# Substitutions in a minibinder against a phage gp6-like connector protein

The target is the phage gp6-like head-tail connector protein from Snodgrassella.

Target sequence: MRFLTVKQIRDNQRLDTDEEDQLLELIGSTAEAHVIAYLNRPVYVDADEKRAAEEAGAEDGIVVTPDIILSMLITAGYFYAHREDLGRAENAAVPVNAHNLLDLHRKRPMPR

Starting binder sequence: SERLRRLLEQVEGLSDNEAAAFILDNEDAFREAFREAGIEDPAIGNMLVLRANMLAKRTGQSVADAFEEVLRQ

Backbone model:
């Protein structure tokens, strides 16, 4: 995980134990990847990472913001709650409010 | 996919937390195996592996057979 911590996910789900911390690590990494894919642009942990990437030629990136972190936490919580559900479509059905937090930052196709 | 089946055999008998640790330790292998199986998003694939392991424990199927069942749903 690059943006979330296992503790943040555990606290957000109101879990009292570390017995599932590897499961939470995987779910958190999955949620981060999902949010970054939705944003359709590079996301950096801090300004130093962004600067280094731009020196290497990257474009259109942003530094993570609290609303992106919240979207990642909501997404991770959804994946955790639905970890026993079957089917690909159910795993793709992230809550609309998680995506609403991202829309200001999302790289969209240019209007003609 | 034979690569995915071999990986899933190594998940057999693991707890959910242990299975997650195994996936995290073998991310690249799973990503490639998922792609060969027609699963382009590794996040979906990883969750399906966890679901398959839970189903296998409940039904007595192998994890690989449970994965094929979960994938078809």
């Amino acid at each position: 995980m690059r943006f979330l911590t296992v503790k943040q996910i555990r606290d957000n789900q109101r879990l009292d134990t570390d017995e599932e911390d590897q499961l939470l690590e995987l779910i958190g990494s999955t949620a981060e990847a999902h949010v970054i894919a939705y944003l359709n642009r590079p996301v950096y942990v801090d300004a130093d990472e962004k600067r280094a990437a731009e020196e290497a030629g990257a474009e259109d990136g942003i530094v993570v913001t609290p609303d992106i972190i919240l979207s990642m936490l909501i997404t991770a919580g959804y994946f955790y709650a639905h970890r026993e559900d079957l089917g690909r479509a159910e795993n793709a059905a992230v809550p609309v409010n998680a995506h609403n937090l991202l829309d200001l930052h999302r790289k969209r196709p240019m209007p003609r | 996919s034979e690569r995915l089946r071999r990986l899933l055999e190594q998940v057999e008998g693991l707890s959910d937390n242990e299975a997650a640790a195994f996936i995290l330790d073998n991310e690249d292998a799973f990503r490639e195996a998922f792609r060969e199986a027609g699963i382009e998003d590794p996040a979906i694939g990883n969750m399906l592996v966890l679901r398959a392991n839970m189903l296998a424990k409940r039904t007595g199927q192998s994890v690989a057979d449970a994965f094929e069942e979960v994938l078809r749903q």

All structures and binding outcomes here are predicted by computation, and none is measured.

## A21T/G38E/M54S

Binder Ala21 lies against target Gln22, binder Met54 against target Arg83 and Glu84, and binder Gly38 has no stable contact. Predicted affinity decreases, so the starting design remains the running best. The new Thr21 and Ser54 only graze the target, and serine is probably too short to replace methionine's packing.

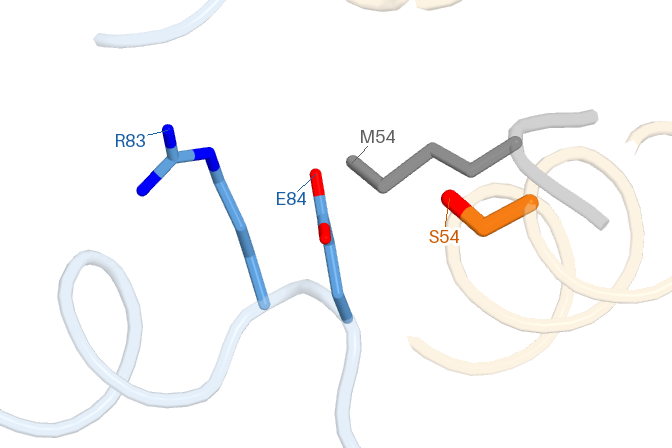
M54S beside target Arg83 and Glu84, with the old side chain gray, the new one orange and target residues blue. Here and below, any dashes link polar atoms that lie close in one sampled model; a bond that most other predictions lack is treated as absent in the text.

## F34Y/L48M

Binder Phe34 is outside the interface, and binder Leu48 just brushes target Gly87. The pair is predicted to be beneficial and is carried forward. The new Tyr34 also stays off the target, while Met48 meets target Arg88, perhaps because a flexible, unbranched chain reaches that loop more easily.

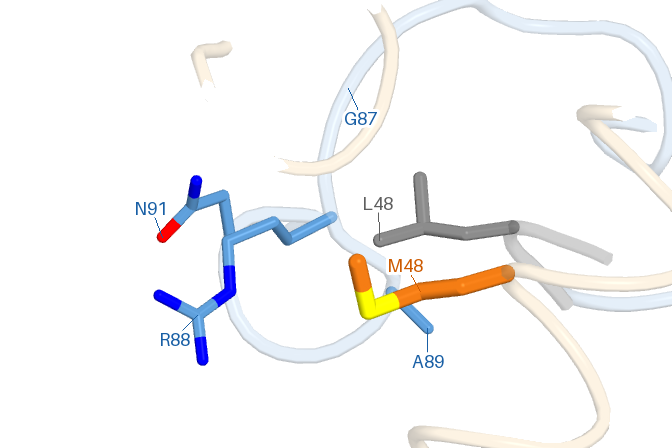
L48M near target Gly87 and Arg88.

## L24I/A43H

Leu24, on binder helix 2, touches target Glu25 and Leu26; Ala43, on binder helix 3, touches target Thr30. This variant ranks better and becomes the running best. Ile24 adds target Gln22, and His43 spans target Ser29, Thr30 and Ala33. The ring plausibly covers helical surface that a methyl group cannot, though either substitution could contribute.

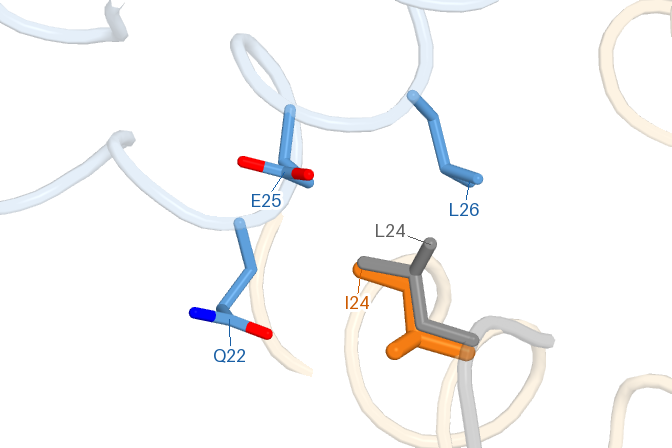
L24I with target Gln22, Glu25 and Leu26.

## D16E/A20M/N46H

Binder Ala20 nestles among target Gln22, Leu23 and Leu26, while binder Asp16 and Asn46 each skim one of those leucines. Predicted affinity decreases sharply, and the binder can no longer be placed reliably. The likeliest explanation is that methionine overfills the space around position 20.

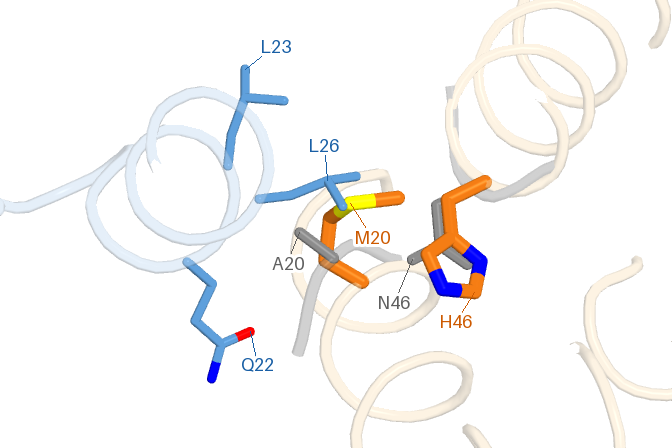
A20M and N46H with target Gln22, Leu23 and Leu26.

## I24A/H43L

Binder Ile24 covers target Gln22, Glu25 and Leu26, and binder His43 covers target Ser29, Thr30 and Ala33. Replacing both is predicted to weaken binding greatly. Ala24 loses steady contact, and Leu43 lies on target Thr30 and His34. Lost hydrophobic packing at 24 probably hurts, and leucine may suit the partly polar patch less well than histidine.

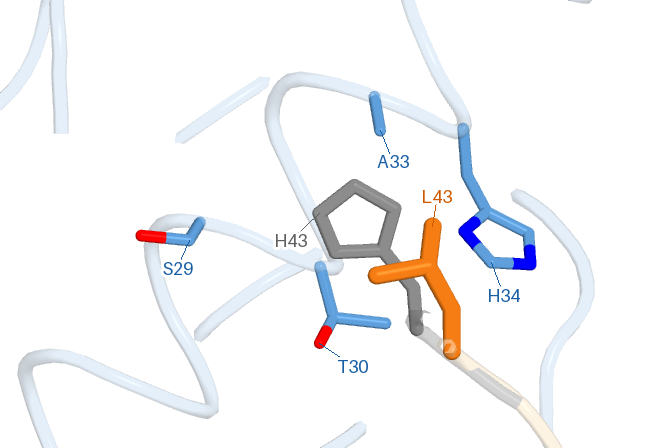
H43L beside target Ser29, Thr30, Ala33 and His34.

## N17G/A20V

Binder Asn17 hydrogen-bonds to the backbone of target Glu19, Asp21, Gln22 and Leu23, where a loop enters a helix. Binder Ala20 sits against that helix. The variant ranks far worse, with no dependable binding mode. Glycine has no side chain to make those bonds, and branched valine may crowd the helix.

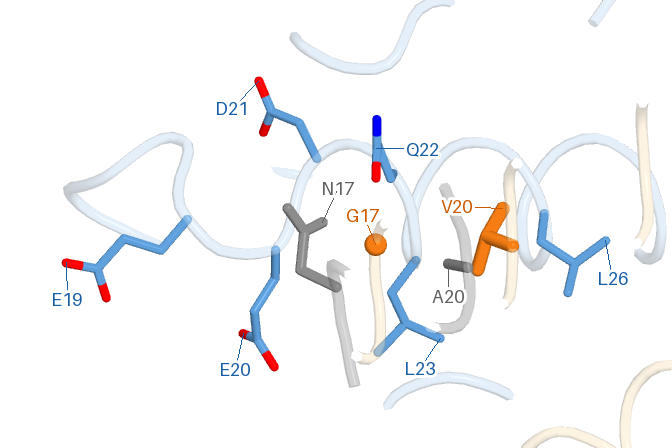
N17G and A20V with target Glu19 through Leu23 and Leu26.

## I24M/L50P/R51E

Binder Ile24 rests on target Gln22, Glu25 and Leu26, binder Leu50 grazes target Leu23 and Leu26, and binder Arg51 lies along target Glu84, Asp85 and Leu86. The combination is predicted to be strongly deleterious. Met24 keeps the same partners, Pro50 only brushes target Leu23, and Glu51 bonds to the backbone of target Leu86 and Gly87. Proline probably distorts binder helix 3, while glutamate brings negative charge to an acidic stretch.

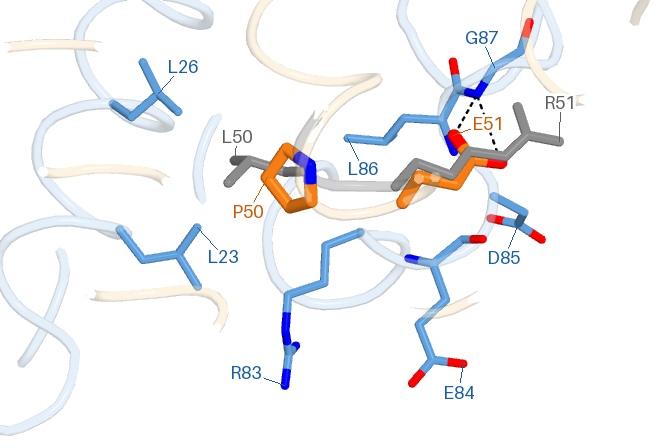
R51E and L50P with target Leu23, Leu26 and Arg83 through Gly87.

## N17H/I23L/R72Q

Binder Asn17 holds the target backbone, binder Ile23 touches target Leu26, and binder Arg72 has no regular partner. Predicted affinity decreases steeply, leaving no trustworthy complex to inspect. A histidine ring probably cannot reproduce the hydrogen-bond geometry of asparagine's small amide.

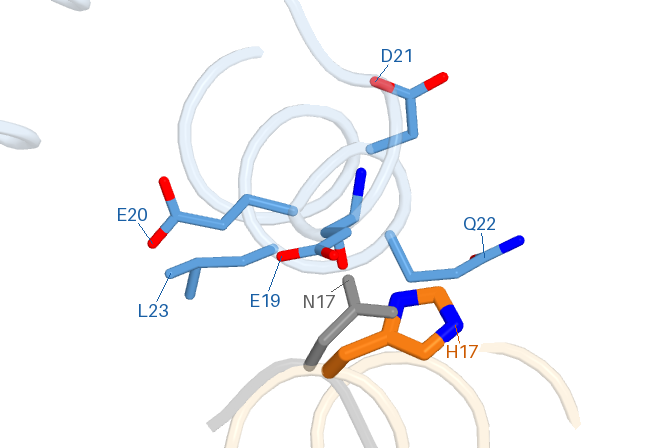
N17H beside target Glu19 through Leu23.

## D16E/I44L/M54I

Binder Asp16 and Ile44 lightly touch target Leu23 and Gly87, respectively, and binder Met54 contacts target Arg83 and Glu84. These substitutions are predicted to strengthen binding, and all are kept. Glu16 packs against target Leu23 and forms a salt bridge with target Arg83; Ile54 retains methionine's partners, and Leu44 makes no steady contact. Glutamate's extra reach may outweigh its closeness to the like-charged target Glu20 and Glu84. This also suggests that D16E was not the main problem in D16E/A20M/N46H.

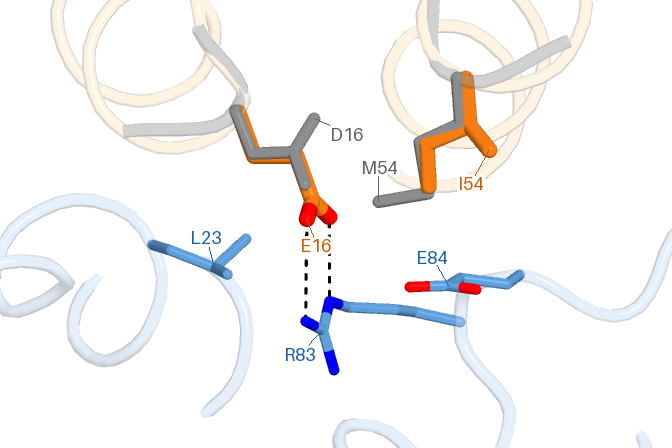
M54I and D16E with target Leu23, Arg83 and Glu84.

## N17K/M47V

Binder Asn17 still bonds to the target backbone, and binder Met47 leans on target Ile27. The result ranks far below the running best, and its placement is uncertain. Lysine is longer than asparagine and cannot accept hydrogen bonds through its side chain, which may explain the loss; valine may also fall short at 47.

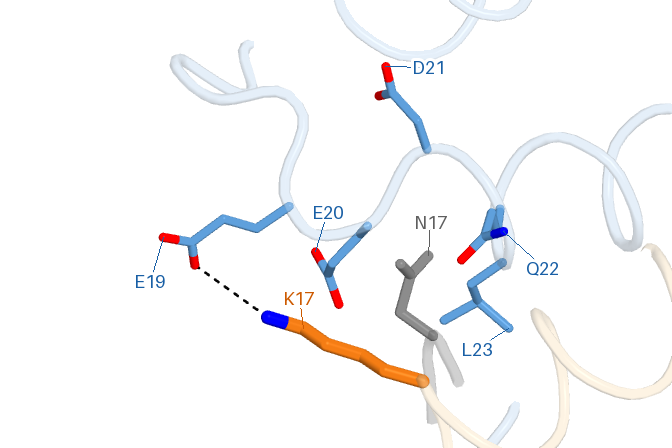
N17K with target Glu19 through Leu23.

## N17Y/I24V

Binder Asn17 sits at the start of the target helix, with binder Ile24 further along on target Glu25 and Leu26. A large decrease in predicted affinity follows. Tyr17 touches target Glu19 and Glu20 without the backbone hydrogen bonds, and Val24 contacts target Gln22 and Leu26. Aromatic packing seems a poor exchange for those bonds.

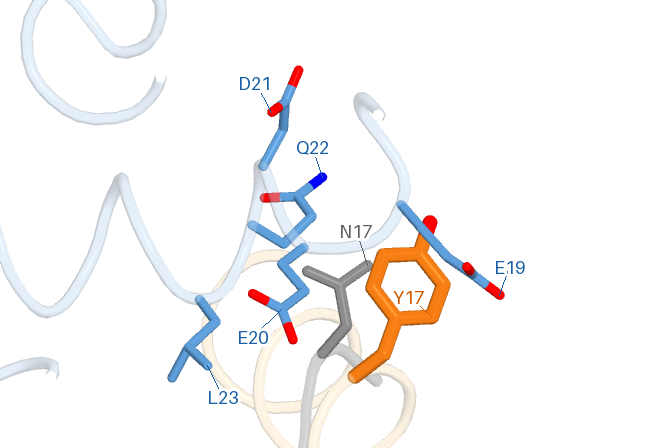
N17Y beside target Glu19 through Leu23.

## I24L/M48L/V70I

Binder Ile24 contacts target Glu25 and Leu26, whereas binder Met48 and Val70 have no steady contact at this stage. Predicted affinity increases, giving a new running best. Leu24 adds target Gln22, Leu48 grazes target Leu86, and Ile70 remains off the interface. Binder Arg51 also gains packing against target Asp85 and Leu86. Both leucines restore starting residues, so the earlier gains may have owed more to F34Y and A43H; the contacts do not single out a cause here.

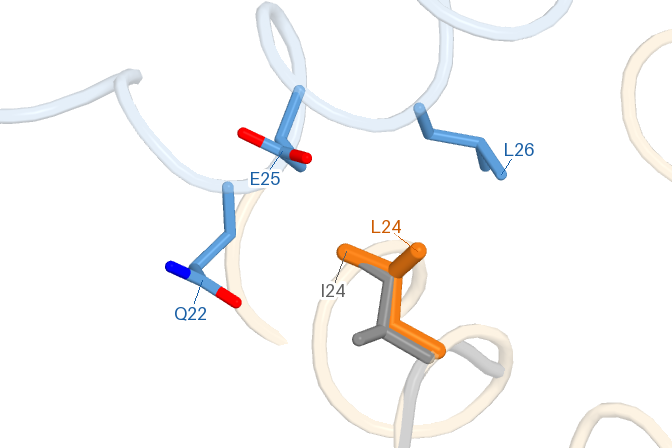
I24L with target Gln22, Glu25 and Leu26.

## R51L/L71K

Binder Arg51 now hydrogen-bonds to the backbone of target Glu84 and Leu86, and binder Leu71 skims target Arg88. The variant is predicted to weaken binding substantially. Leu51 contacts only target Gly87, and Lys71 has no stable partner. The acidic target loop probably favors the charge and hydrogen-bond donors that leucine lacks.

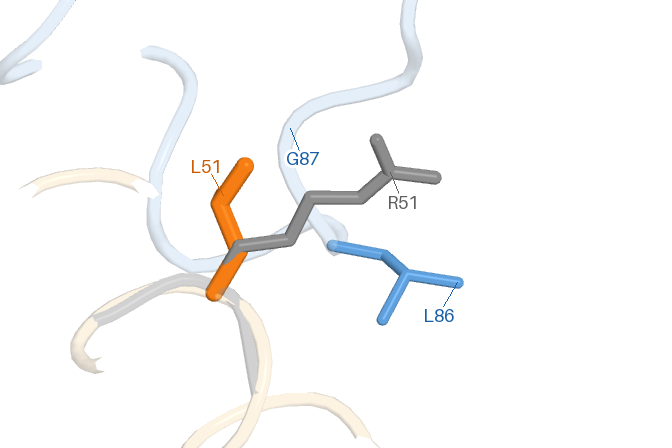
R51L near target Leu86 and Gly87, with the old binder superimposed on the new pose.

## E16Y/I23L/M47T

Binder Glu16 pairs with target Arg83, binder Ile23 touches target Leu26, and binder Met47 reaches target Ile27, Thr30, Arg83 and Leu86. Changing them together is predicted to be highly deleterious, and no convincing complex emerges. Removing the salt bridge and shortening residue 47 are both plausible causes.

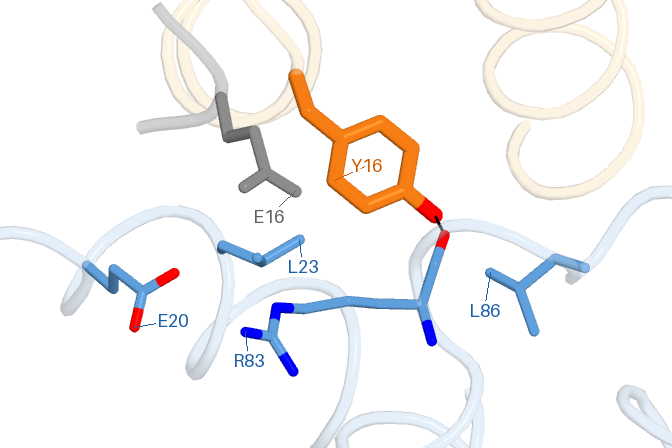
E16Y with target Glu20, Leu23, Arg83 and Leu86.

## E16D/L48S/L50F

Binder Glu16 makes the salt bridge, binder Leu48 brushes target Leu86, and binder Leu50 rests on target Leu23 and Leu26. This variant ranks much worse. The binder shifts, and Asp16 loses the bridge while sitting near the like-charged target Glu84. Phe50 keeps both leucine contacts, but its bulk may help displace the binder.

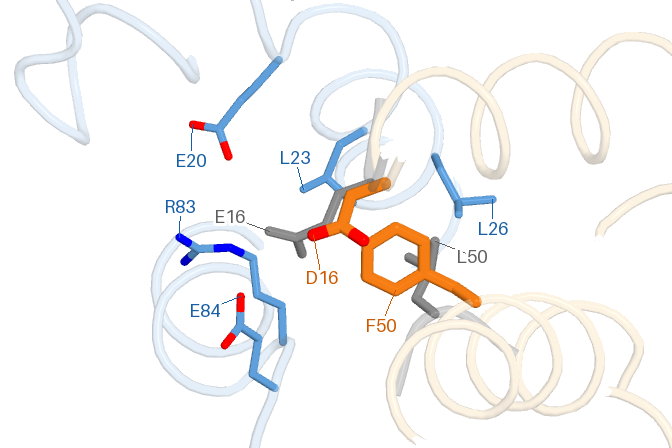
L50F and E16D with target Leu23, Leu26, Arg83 and Glu84.

## N17Y/H43Y/M47L

Binder Asn17 grips the target backbone, binder His43 meets target Thr30 and Ala33, and binder Met47 spans the target's helix and loop. Predicted affinity decreases greatly. Tyr43 adds target Ser29, but Leu47 keeps only target Thr30 and Leu86. Tyr17 again lacks the backbone bonds, probably the main cost.

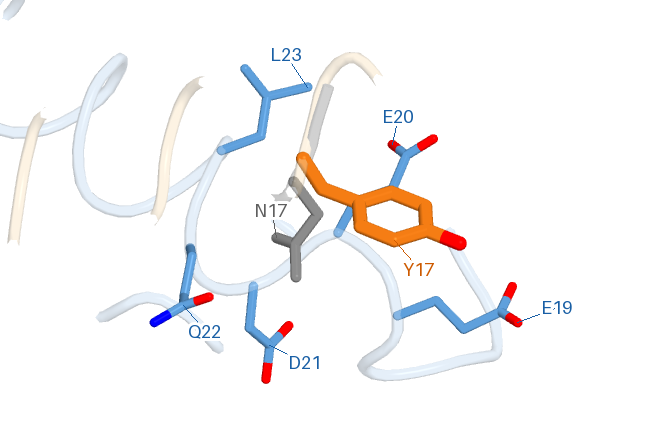
N17Y with target Glu19, Glu20, Asp21, Gln22 and Leu23.

## H43A/I54M

Binder His43 lies over target Thr30 and Ala33, and binder Ile54 over target Arg83 and Glu84. Restoring the starting residues is predicted to weaken binding considerably. Ala43 loses target Ala33, while Met54 keeps the same partners. This points to histidine's extra coverage, although a benefit from isoleucine cannot be excluded.

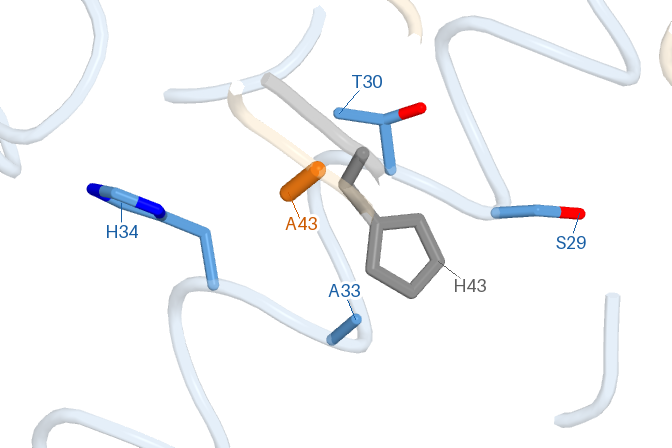
H43A beside target Ser29, Thr30, Ala33 and His34.

## A21S/M47S

Binder Ala21 touches target Gln22, and binder Met47 contacts target Ile27, Thr30, Arg83 and Leu86. The pair ranks worse. Ser21 preserves its contact, but Ser47 retains only target Leu86, suggesting that a small polar residue leaves this space underfilled.

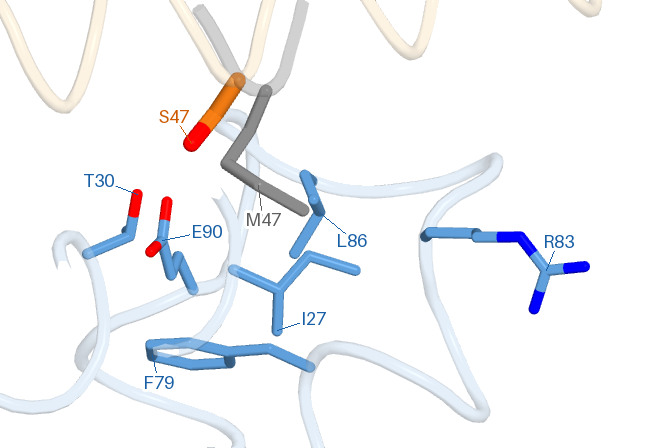
M47S with target Ile27, Thr30, Arg83 and Leu86.

## H43A/M47F

Binder His43 and Met47, a helical turn apart, share target Thr30 among their partners. These substitutions are predicted to be strongly deleterious. Ala43 again loses target Ala33, and Phe47 lies against target Phe79 and Arg83, giving up target Ile27 and Thr30. Binder Arg51 trades its bond to target Glu84 for one to Asp85. The rigid ring may fit poorly, but its effect cannot be separated from that of H43A.

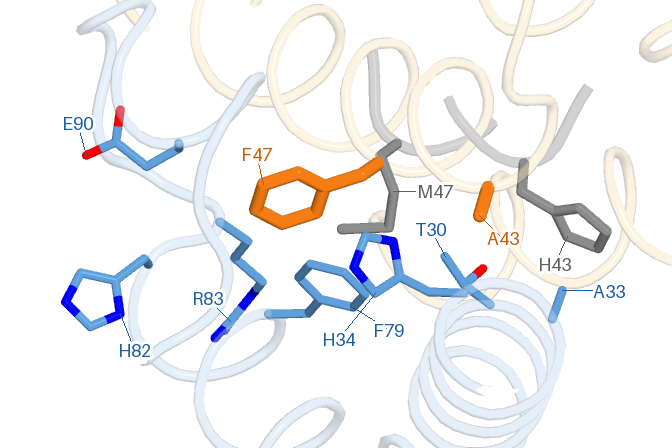
M47F and H43A with target Thr30, Ala33, Phe79 and Arg83.

## The final design and what the target favors

The best design overall is the I24L/M48L/V70I variant. It ranks far better than the start, from which it differs by D16E/F34Y/A43H/I44L/M54I/V70I.

Final binder sequence: SERLRRLLEQVEGLSENEAAAFILDNEDAFREAYREAGIEDPHLGNMLVLRANILAKRTGQSVADAFEEILRQ

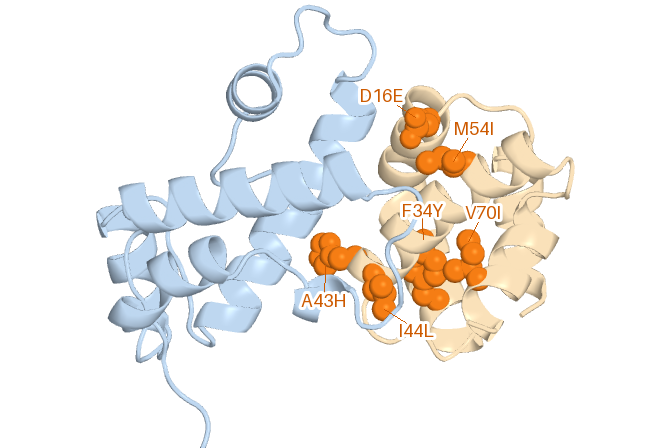
The final complex, with the target pale blue, the binder pale orange and side chains that differ from the start as orange spheres.

Every variant combines substitutions, so preferences at single positions are inferences. On binder helix 2, the predictions favor Asn17 for bonding to the target backbone, and Glu16 for reaching target Arg83. They also favor small Ala20 and Ala21 against the target helix, and aliphatic Ile23 and leucine or isoleucine at 24 over target Leu26.

On binder helix 3, they favor His43 over target Thr30 and Ala33, flexible Met47 between the target's helix and loop, and Leu50 against target Leu23 and Leu26. Positively charged Arg51 and hydrophobic Ile54 of the binder engage the target loop from Arg83 to Leu86.

The predictions argue against replacing binder Asn17, enlarging position 20, trimming 24, 43, 47 or 54 to small residues, putting proline or an aromatic ring at 50, and removing the positive charge at 51.